Scientist: A glutamate on the target sits among several heavy-chain side chains of this antibody Fv. The target is glycine cleavage system H protein from Sedimenticola: MQLPDDRRYSPEHVWALVENNELVVGITDHAQSALGSVVSLDLPAKGQNICTSDICGTIESMKTASDLIAPLNARVVDINDSVEMDPEMINEDPYGEGWLLRLTEFDMEEYHKLLDAGSYQELIE

The starting Fv is: VH: EVQLVQSGAEVKKPGASVKVSCKASGFPFLYYSIHWVRQRPGQGLEWIGWIVTSSGFAMFDPKFQGKARITVDASISTAYLELSRLRSDDTAVYYCSRTYLDYWGQGTLVTVSS VL: AVVMTQTPLSLPVTLGQPASISCKSSQSLLMSNGNAWLNWFQQRPGQSPKRLIYLVSNRDSGVPDRFSGSGSGTDFTLKISRVEAEDLGVYYCWQGTHFPDTFGQGTKLEIK

Structure prediction before any mutation:
């Protein structure tokens, strides 16, 4: 699956897309492939503040669990209810319907410091 | 320059409603949240709630559920706090503030008296 | 909701002397990265609150270096190394780690 070039990436394999002045966050295809079939999630609550590099959630697969690492300082606006009900959506469409969080209160300057698709591709090779 | 300019003082009778405005300038409004904070006479600060300006989604401290409503008009970069069924103990200065409470409006005195 | 307890509630000081204000939270504010959403605000008489410190220890632009914040977990402190007349007013701590956001009760800094 090719990396979308409309968003930014963290070294912890989290993508971040600015959409309608909010930040949409999910895990990369690289990360979901390494995890295998996702079975459950523990996501932050609406209204909660998260901090760059903090563990803000957990993604559990059949084989292992991985920490969800916040890519930026932000506040949680929404959580993907569909993915909580059907976690394999993360495996099937990691860059689309597999999104995890919508965030506000982030800094655009810090967003632009995240990796572009080319830089992230180099990281995972 | 970041500015939050609030509407003027209000005097209301018990049972009425009031709508306080907070006009933002000097920053990209839809990328920030707006918070509302209350300060009753001689008392400390009380966080009321916040609004996501891009979507209009708002959340409140449970103490203000059903009392307060927060809305935005993005076309004029303005947030509003509406208080309903006012009581005398709603008399306070009401402040708007930006993300992480970094910039504050000048405050709006709402007086509720019979 | 997280309760923020400030001590003292009233702090009489002599100009030029240090002052220290404690803020304790009913729950840990510590995050896995070692930081906390803990800010300090100053409210001078008749004015809006002004943020002094964010994320425990970072001074906002224009805040004198005589102000410092520290702490971790549940215990946080604002220090003023040498009190000046313009420092008089009420100081509030605030936490944003746990929804809803909450303030301490305030500490009034006043001249002896």
């Amino acid at each position: 699956m090719q990396l979308p070039d409309d968003r930014r990436y963290s070294p912890e394999h989290v993508w971040a897309l600015v959409e309608n002045n909010e930040l949409v966050v999910g895990i990369t295809d690289h990360a979901q492939s390494a995890l295998g079939s996702v079975v459950s999630l523990d996501l932050p609550a609406k209204g909660q503040n998260i901090c760059t590099s903090d563990i803000c959630g957990t993604i559990e697969s059949m084989k292992t669990a991985s920490d969800l690492i916040a890519p930026l300082n932000a506040r949680v606006v929404d959580i993907n209810d569909s993915v909580e009900m059907d976690p394999e959506m993360i495996n099937e469409d990691p860059y689309g319907e597999g999104w995890l969080l919508r965030l506000t209160e982030f800094d655009m300057e810090e967003y632009h410091k995240l990796l572009d698709a080319g830089s992230y591709q180099e990281l995972i090779e | 320059e970041v500015q939050l300019v609030q509407s003027g003082a209000e005097v209301k009778k018990p049972g009425a409603s009031v709508k306080v405005s907070c006009k933002a300038s000097g920053f990209p409004f839809l990328y920030y949240s707006i918070h509302w904070v209350r300060q009753r006479p001689g008392q400390g600060l009380e966080w009321i709630g916040w609004i996501v300006t891009s979507s209009g989604f708002a959340m409140f401290d449970p103490k203000f559920q059903g009392k307060a409503r927060i809305t935005v008009d993005a076309s004029i970069s303005t947030a509003y706090l509406e208080l309903s069924r006012l009581r005398s103990d709603d008399t306070a200065v009401y402040y708007c503030s930006r993300t992480y409470l970094d910039y504050w409006g000048q405050g709006t005195l709402v007086t509720v008296s019979s | 909701a997280v309760v923020m307890t400030q001590t003292p509630l009233s702090l009489p000081v002599t100009l030029g002397q240090p002052a220290s204000i404690s803020c304790k939270s009913s729950q840990s504010l510590l995050m896995s990265n070692g930081n906390a959403w803990l800010n300090w605000f100053q409210q001078r008489p008749g004015q809006s609150p002004k943020r002094l410190i964010y994320l425990v220890s970072n001074r906002d632009s224009g805040v004198p270096d005589r102000f410092s914040g520290s702490g971790s977990g549940t215990d946080f402190t604002l220090k003023i190394s040498r009190v000046e007349a313009e420092d008089l007013g009420v100081y509030y701590c605030w936490q944003g780690t746990h929804f809803p956001d909450t303030f301490g009760q305030g500490t009034k800094l006043e001249i002896k």

Colleague: Every structure and effect here is computed, and none is measured. HC and LC mark the antibody's heavy and light chains, each numbered sequentially. That glutamate is the target's E105.

Scientist: HC Y31 lies against target V18, N21, F106 and M108, LC W37 against N49 and N73, and LC F99 against G47. Which way does HC Y31Q with LC W37L/F99L shift affinity?

Colleague: Sharply downward, by prediction. No reliable complex emerges. Removing three aromatics probably costs too much contact surface, though their shares can't be separated.

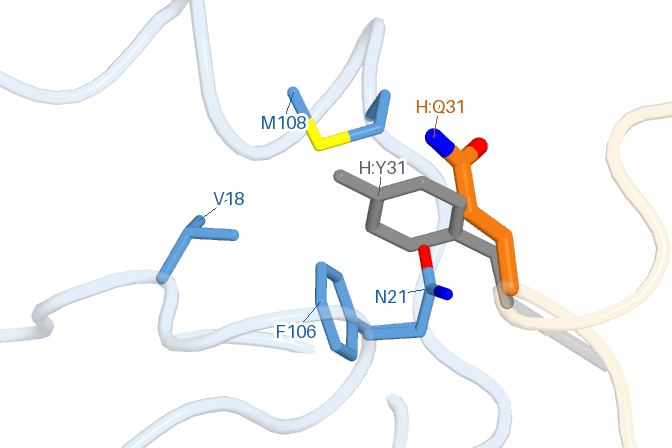
HC Y31Q by target V18, N21, F106 and M108, with the old side chain gray, the new one orange and target residues blue. Dashes in these pictures mark polar contacts in a single prediction; only those that persist from model to model count as bonds in the text.

Scientist: HC L30 touches target N21, while HC S54 and S55 hydrogen-bond to target E22. Keep or cut HC L30Y/S54D/S55T?

Colleague: Cut; predicted binding is far worse, with no dependable pose. The aspartate may repel E22, but it isn't tested alone.

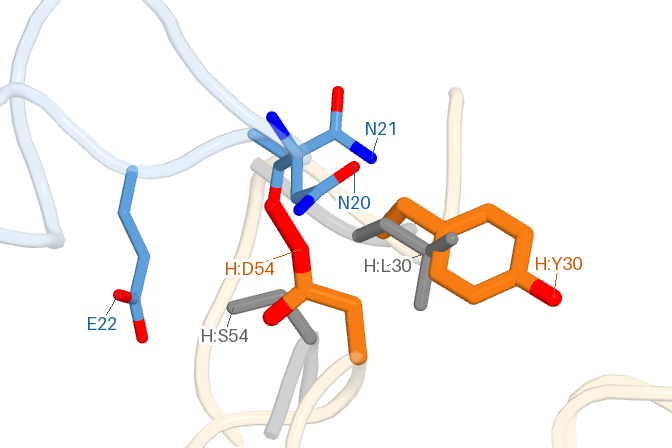
HC S54D and L30Y near target N20, N21 and E22.

Scientist: HC T99 rests against target E105. Is T99S an upgrade?

Colleague: Yes, a predicted upgrade, and it becomes the incumbent. Serine still touches E105. LC W37 gains target I50 and C51, while HC S55 loses its bond to E22. Dropping the methyl may let the chains settle differently.

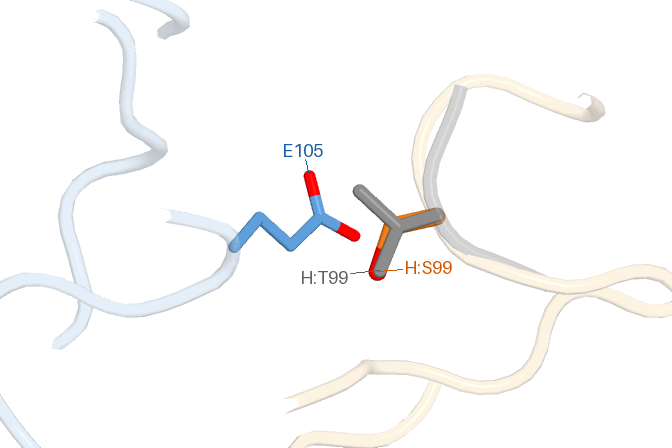
HC T99S beside target E105.

Scientist: HC L30 and Y31 both meet target N21, and HC S33 hydrogen-bonds to E105. Does HC L30K/Y31N/S33G improve binding, or is it a liability?

Colleague: It improves modelled binding, so all three carry forward. HC K30 touches N21, and HC N31 keeps the hydrogen bond to it but loses the ring's packing. HC G33 bonds to E105 through its backbone, and HC S99 gains a bond there too. A better fit around the glutamate may explain this, but no single mutation can be credited.

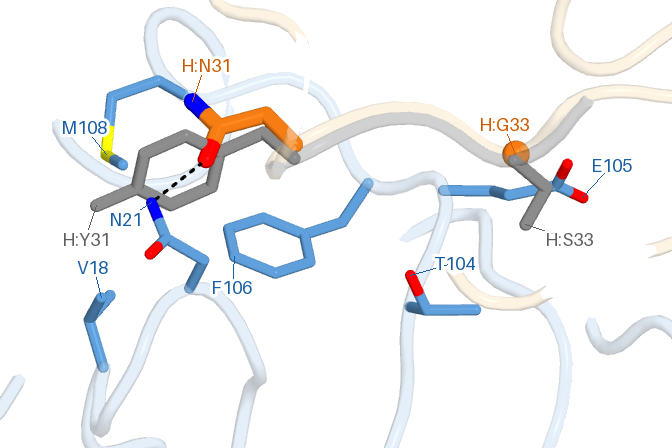
HC Y31N and S33G with target V18, N21, E105, F106 and M108.

Scientist: HC N31 now just hydrogen-bonds to target N21. Would N31Y disrupt binding?

Colleague: No, it enhances predicted binding and joins the incumbent. Tyrosine keeps that bond and again covers target V18, N21, F106 and M108, while HC F57 picks up target K46. Burying that largely hydrophobic patch probably helps, so the previous mutant seems to win despite its asparagine.

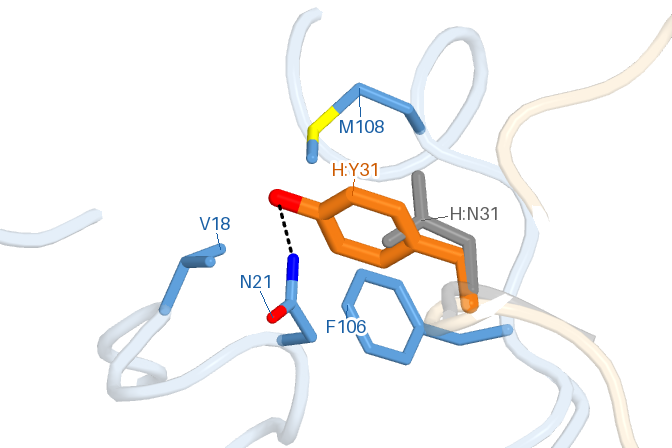
HC N31Y with target V18, N21, F106 and M108.

Scientist: LC N33 hydrogen-bonds to the backbone of target T52 and touches D54. What's the verdict on N33D?

Colleague: Very unfavourable in the model, which finds no convincing pose. Aspartate lacks the amide's hydrogen-bond donor and would put a negative charge beside D54. Either could be responsible.

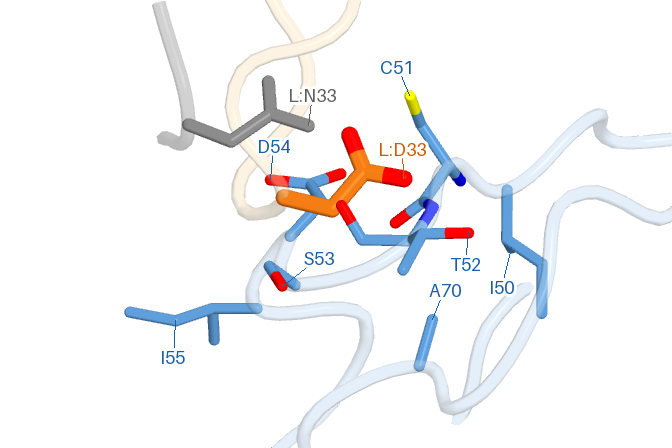
LC N33D near target C51, T52, D54 and I55.

Scientist: HC Y31 covers its patch and bonds to target N21. Which way does Y31V move affinity?

Colleague: Steeply downward, in the prediction. Valine touches target F106 and makes a backbone bond with E105, but loses V18, M108 and N21. Both tyrosine and asparagine hydrogen-bond to N21, so hydrophobicity alone seems insufficient here.

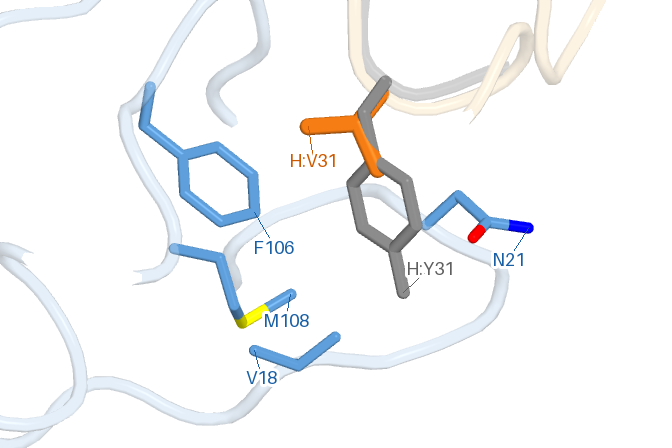
HC Y31V with target V18, N21, F106 and M108.

Scientist: HC V52 sits against target V77 and T104. Your call on V52P?

Colleague: Cut; computed binding is much weaker. The pose shifts, and proline holds no lasting contact. The bonds from HC Y31 to N21 and HC G33 to E105 disappear, and HC W50 leaves T104. Proline's constrained backbone may misalign the loop in this setting.

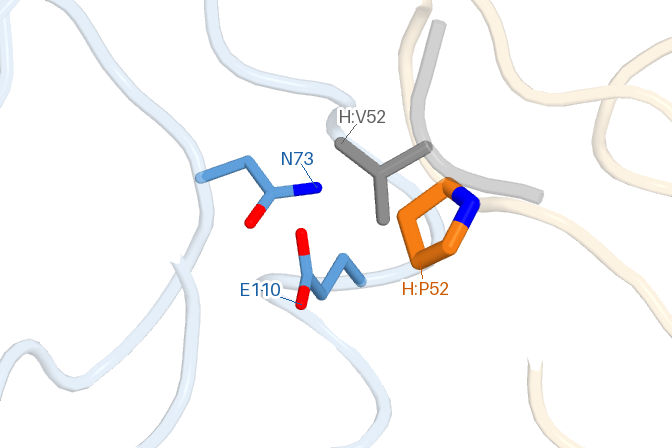
HC V52P, with target N73 and E110 drawn.

Scientist: HC G33 bonds to target E105 through its backbone. Is G33K an upgrade?

Colleague: No, a large predicted downgrade, without a trustworthy pose. Opposite charges look attractive, but a spot that accepts serine or glycine probably has no room for lysine.

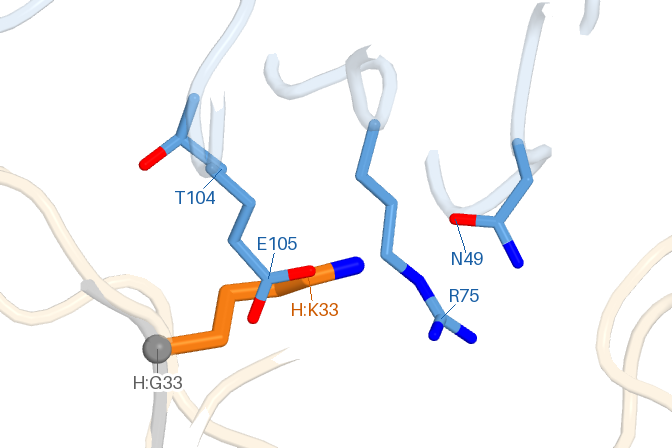
HC G33K near target R75, T104 and E105.

Scientist: HC Y100 touches target E105 and bonds to its backbone. LC L55 grazes target N73, and the backbone of LC G96 bonds to N49. Does HC Y100F with LC L55I/G96Y help or hurt?

Colleague: It's a severe predicted liability, and no clear binding mode remains. Phenylalanine lacks the hydroxyl, and a ring replacing glycine could crowd N49, but the causes are entangled.

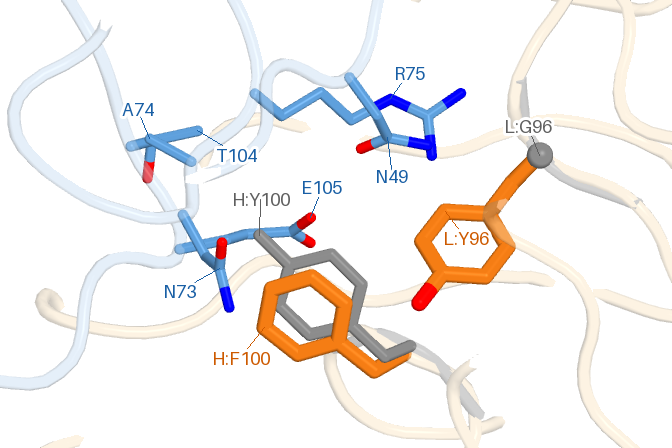
HC Y100F and LC G96Y near target N49, N73, A74 and E105.

Scientist: Would HC Y31R/G33K with LC G96L disrupt binding? Those positions bond to target N21, E105 and N49, respectively.

Colleague: Yes, predicted binding is badly disrupted, with no credible complex. G33K does that alone, so we learn little about the other two.

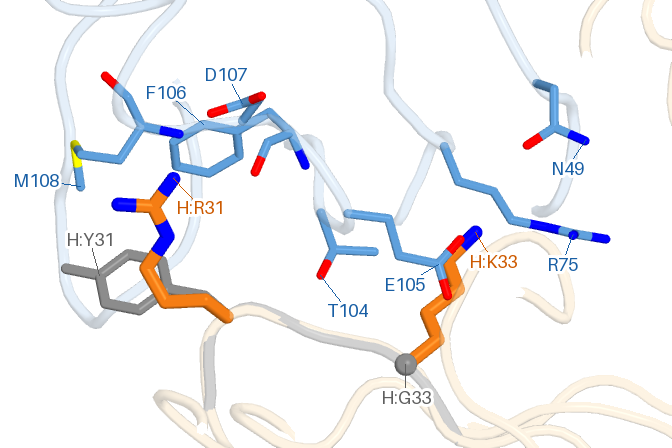
HC Y31R and G33K near target E105, F106 and M108.

Scientist: HC W50 lies across target G47, R75 and T104. What's the verdict on W50D?

Colleague: Unfavourable, with far weaker predicted binding. Aspartate forms a salt bridge with R75 but sits close to the like-charged E105. HC H35 loses its bond to E105, and LC F99 leaves G47. One ion pair apparently can't repay the lost ring and the repulsion.

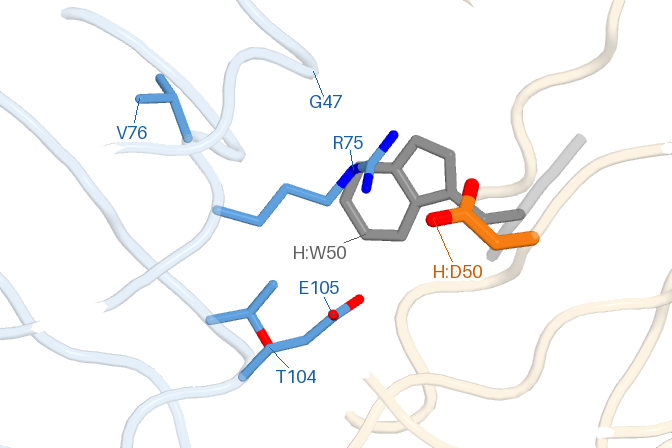
HC W50D with target G47, R75, T104 and E105.

Scientist: HC K30 touches target N21, HC V52 meets V77 and T104, and HC Y100 still bonds to the E105 backbone. Which way does HC K30L/V52P/Y100K shift affinity?

Colleague: Upward; predicted affinity rises, and this becomes the incumbent. HC K100 keeps the backbone bond and adds a salt bridge to E105. HC L30 touches N21, and HC P52 touches V77. HC Y31 gains backbone bonds with T104 and E105, while HC G33 and S99 lose their bonds to E105. The salt bridge is a plausible cause, but it isn't isolated. Since V52P alone fares so poorly, its effect evidently depends on context.

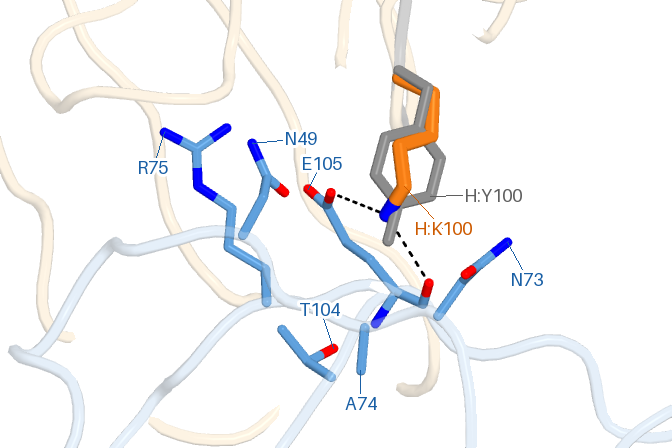
HC Y100K with target N73, A74 and E105.

Scientist: LC F99 rests on target G47. Keep, cut or indifferent on F99Y?

Colleague: Indifferent; modelled binding is about flat, so the incumbent stays. The ring still meets G47, and the hydroxyl finds no evident partner.

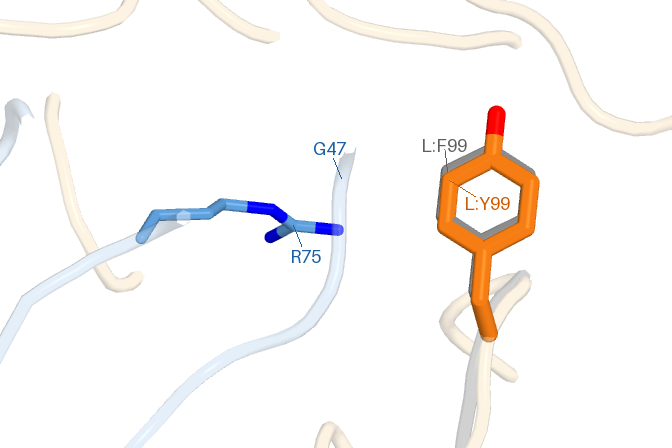
LC F99Y near target G47 and R75.

Scientist: HC G33 now only brushes target E105. Is G33F an upgrade?

Colleague: No, a major predicted downgrade, with no settled pose. As with lysine, bulk is the likely problem. A position that makes little contact may still need to stay small.

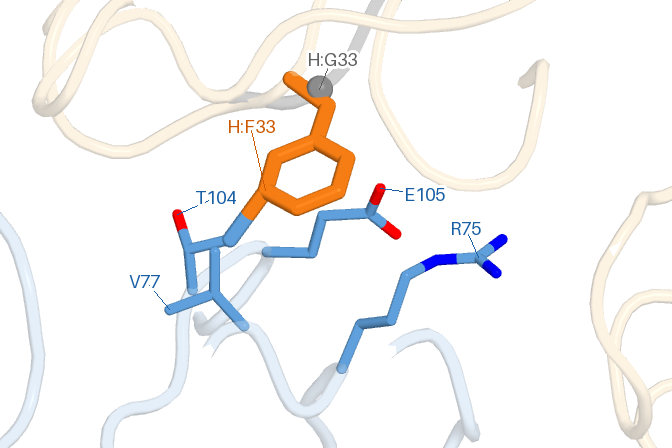
HC G33F near target R75, V77, T104 and E105.

Scientist: HC S55 makes only glancing contact with target E22 and V77. Is S55E an improvement or a liability?

Colleague: Neither; it's roughly neutral by prediction and isn't kept. Glutamate lies against both residues, and the added contact may offset its repulsion from E22.

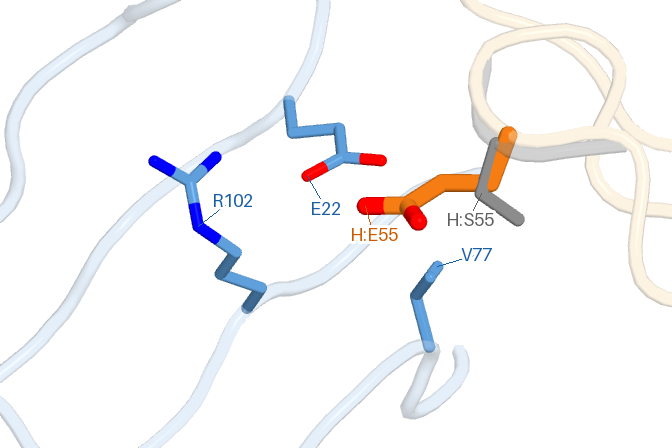
HC S55E with target E22, V77 and R102.

Scientist: Which design comes out best overall?

Colleague: The one carrying HC S33G/V52P/T99S/Y100K, predicted to bind far better than the start: VH: EVQLVQSGAEVKKPGASVKVSCKASGFPFLYYGIHWVRQRPGQGLEWIGWIPTSSGFAMFDPKFQGKARITVDASISTAYLELSRLRSDDTAVYYCSRSKLDYWGQGTLVTVSS VL: AVVMTQTPLSLPVTLGQPASISCKSSQSLLMSNGNAWLNWFQQRPGQSPKRLIYLVSNRDSGVPDRFSGSGSGTDFTLKISRVEAEDLGVYYCWQGTHFPDTFGQGTKLEIK

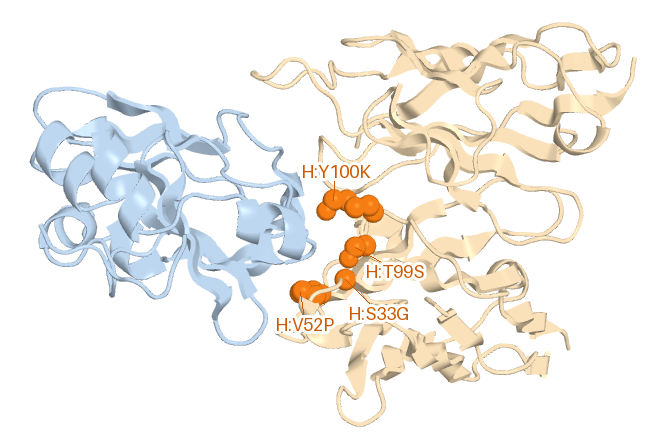
The final complex, with the target pale blue, the binder pale orange and side chains that differ from the start as orange spheres.

Scientist: So what does this target want from a binder?

Colleague: The predictions favor surrounding target E105 with a hydrogen bond from HC H35, a small serine at HC 99 and, in the best combination, lysine at HC 100. They favor tyrosine at HC 31, which both covers target V18, F106 and M108 and bonds to N21, and tryptophan at HC 50, over R75 and T104.

On the light chain, they favor the neutral amide of LC N33 beside target T52 and D54, while LC 99 accepts phenylalanine or tyrosine. The best design also retains LC W37 and G96 at target N49, LC S32 at D54 and LC D101 at R75, though none is tested alone.

The predictions argue against bulk at HC 33, valine at HC 31, aspartate at HC 50 or LC 33, and proline at HC 52 without its accompanying mutations. An acid is tolerated at HC 55, so the cost of a like charge appears to depend on where it sits.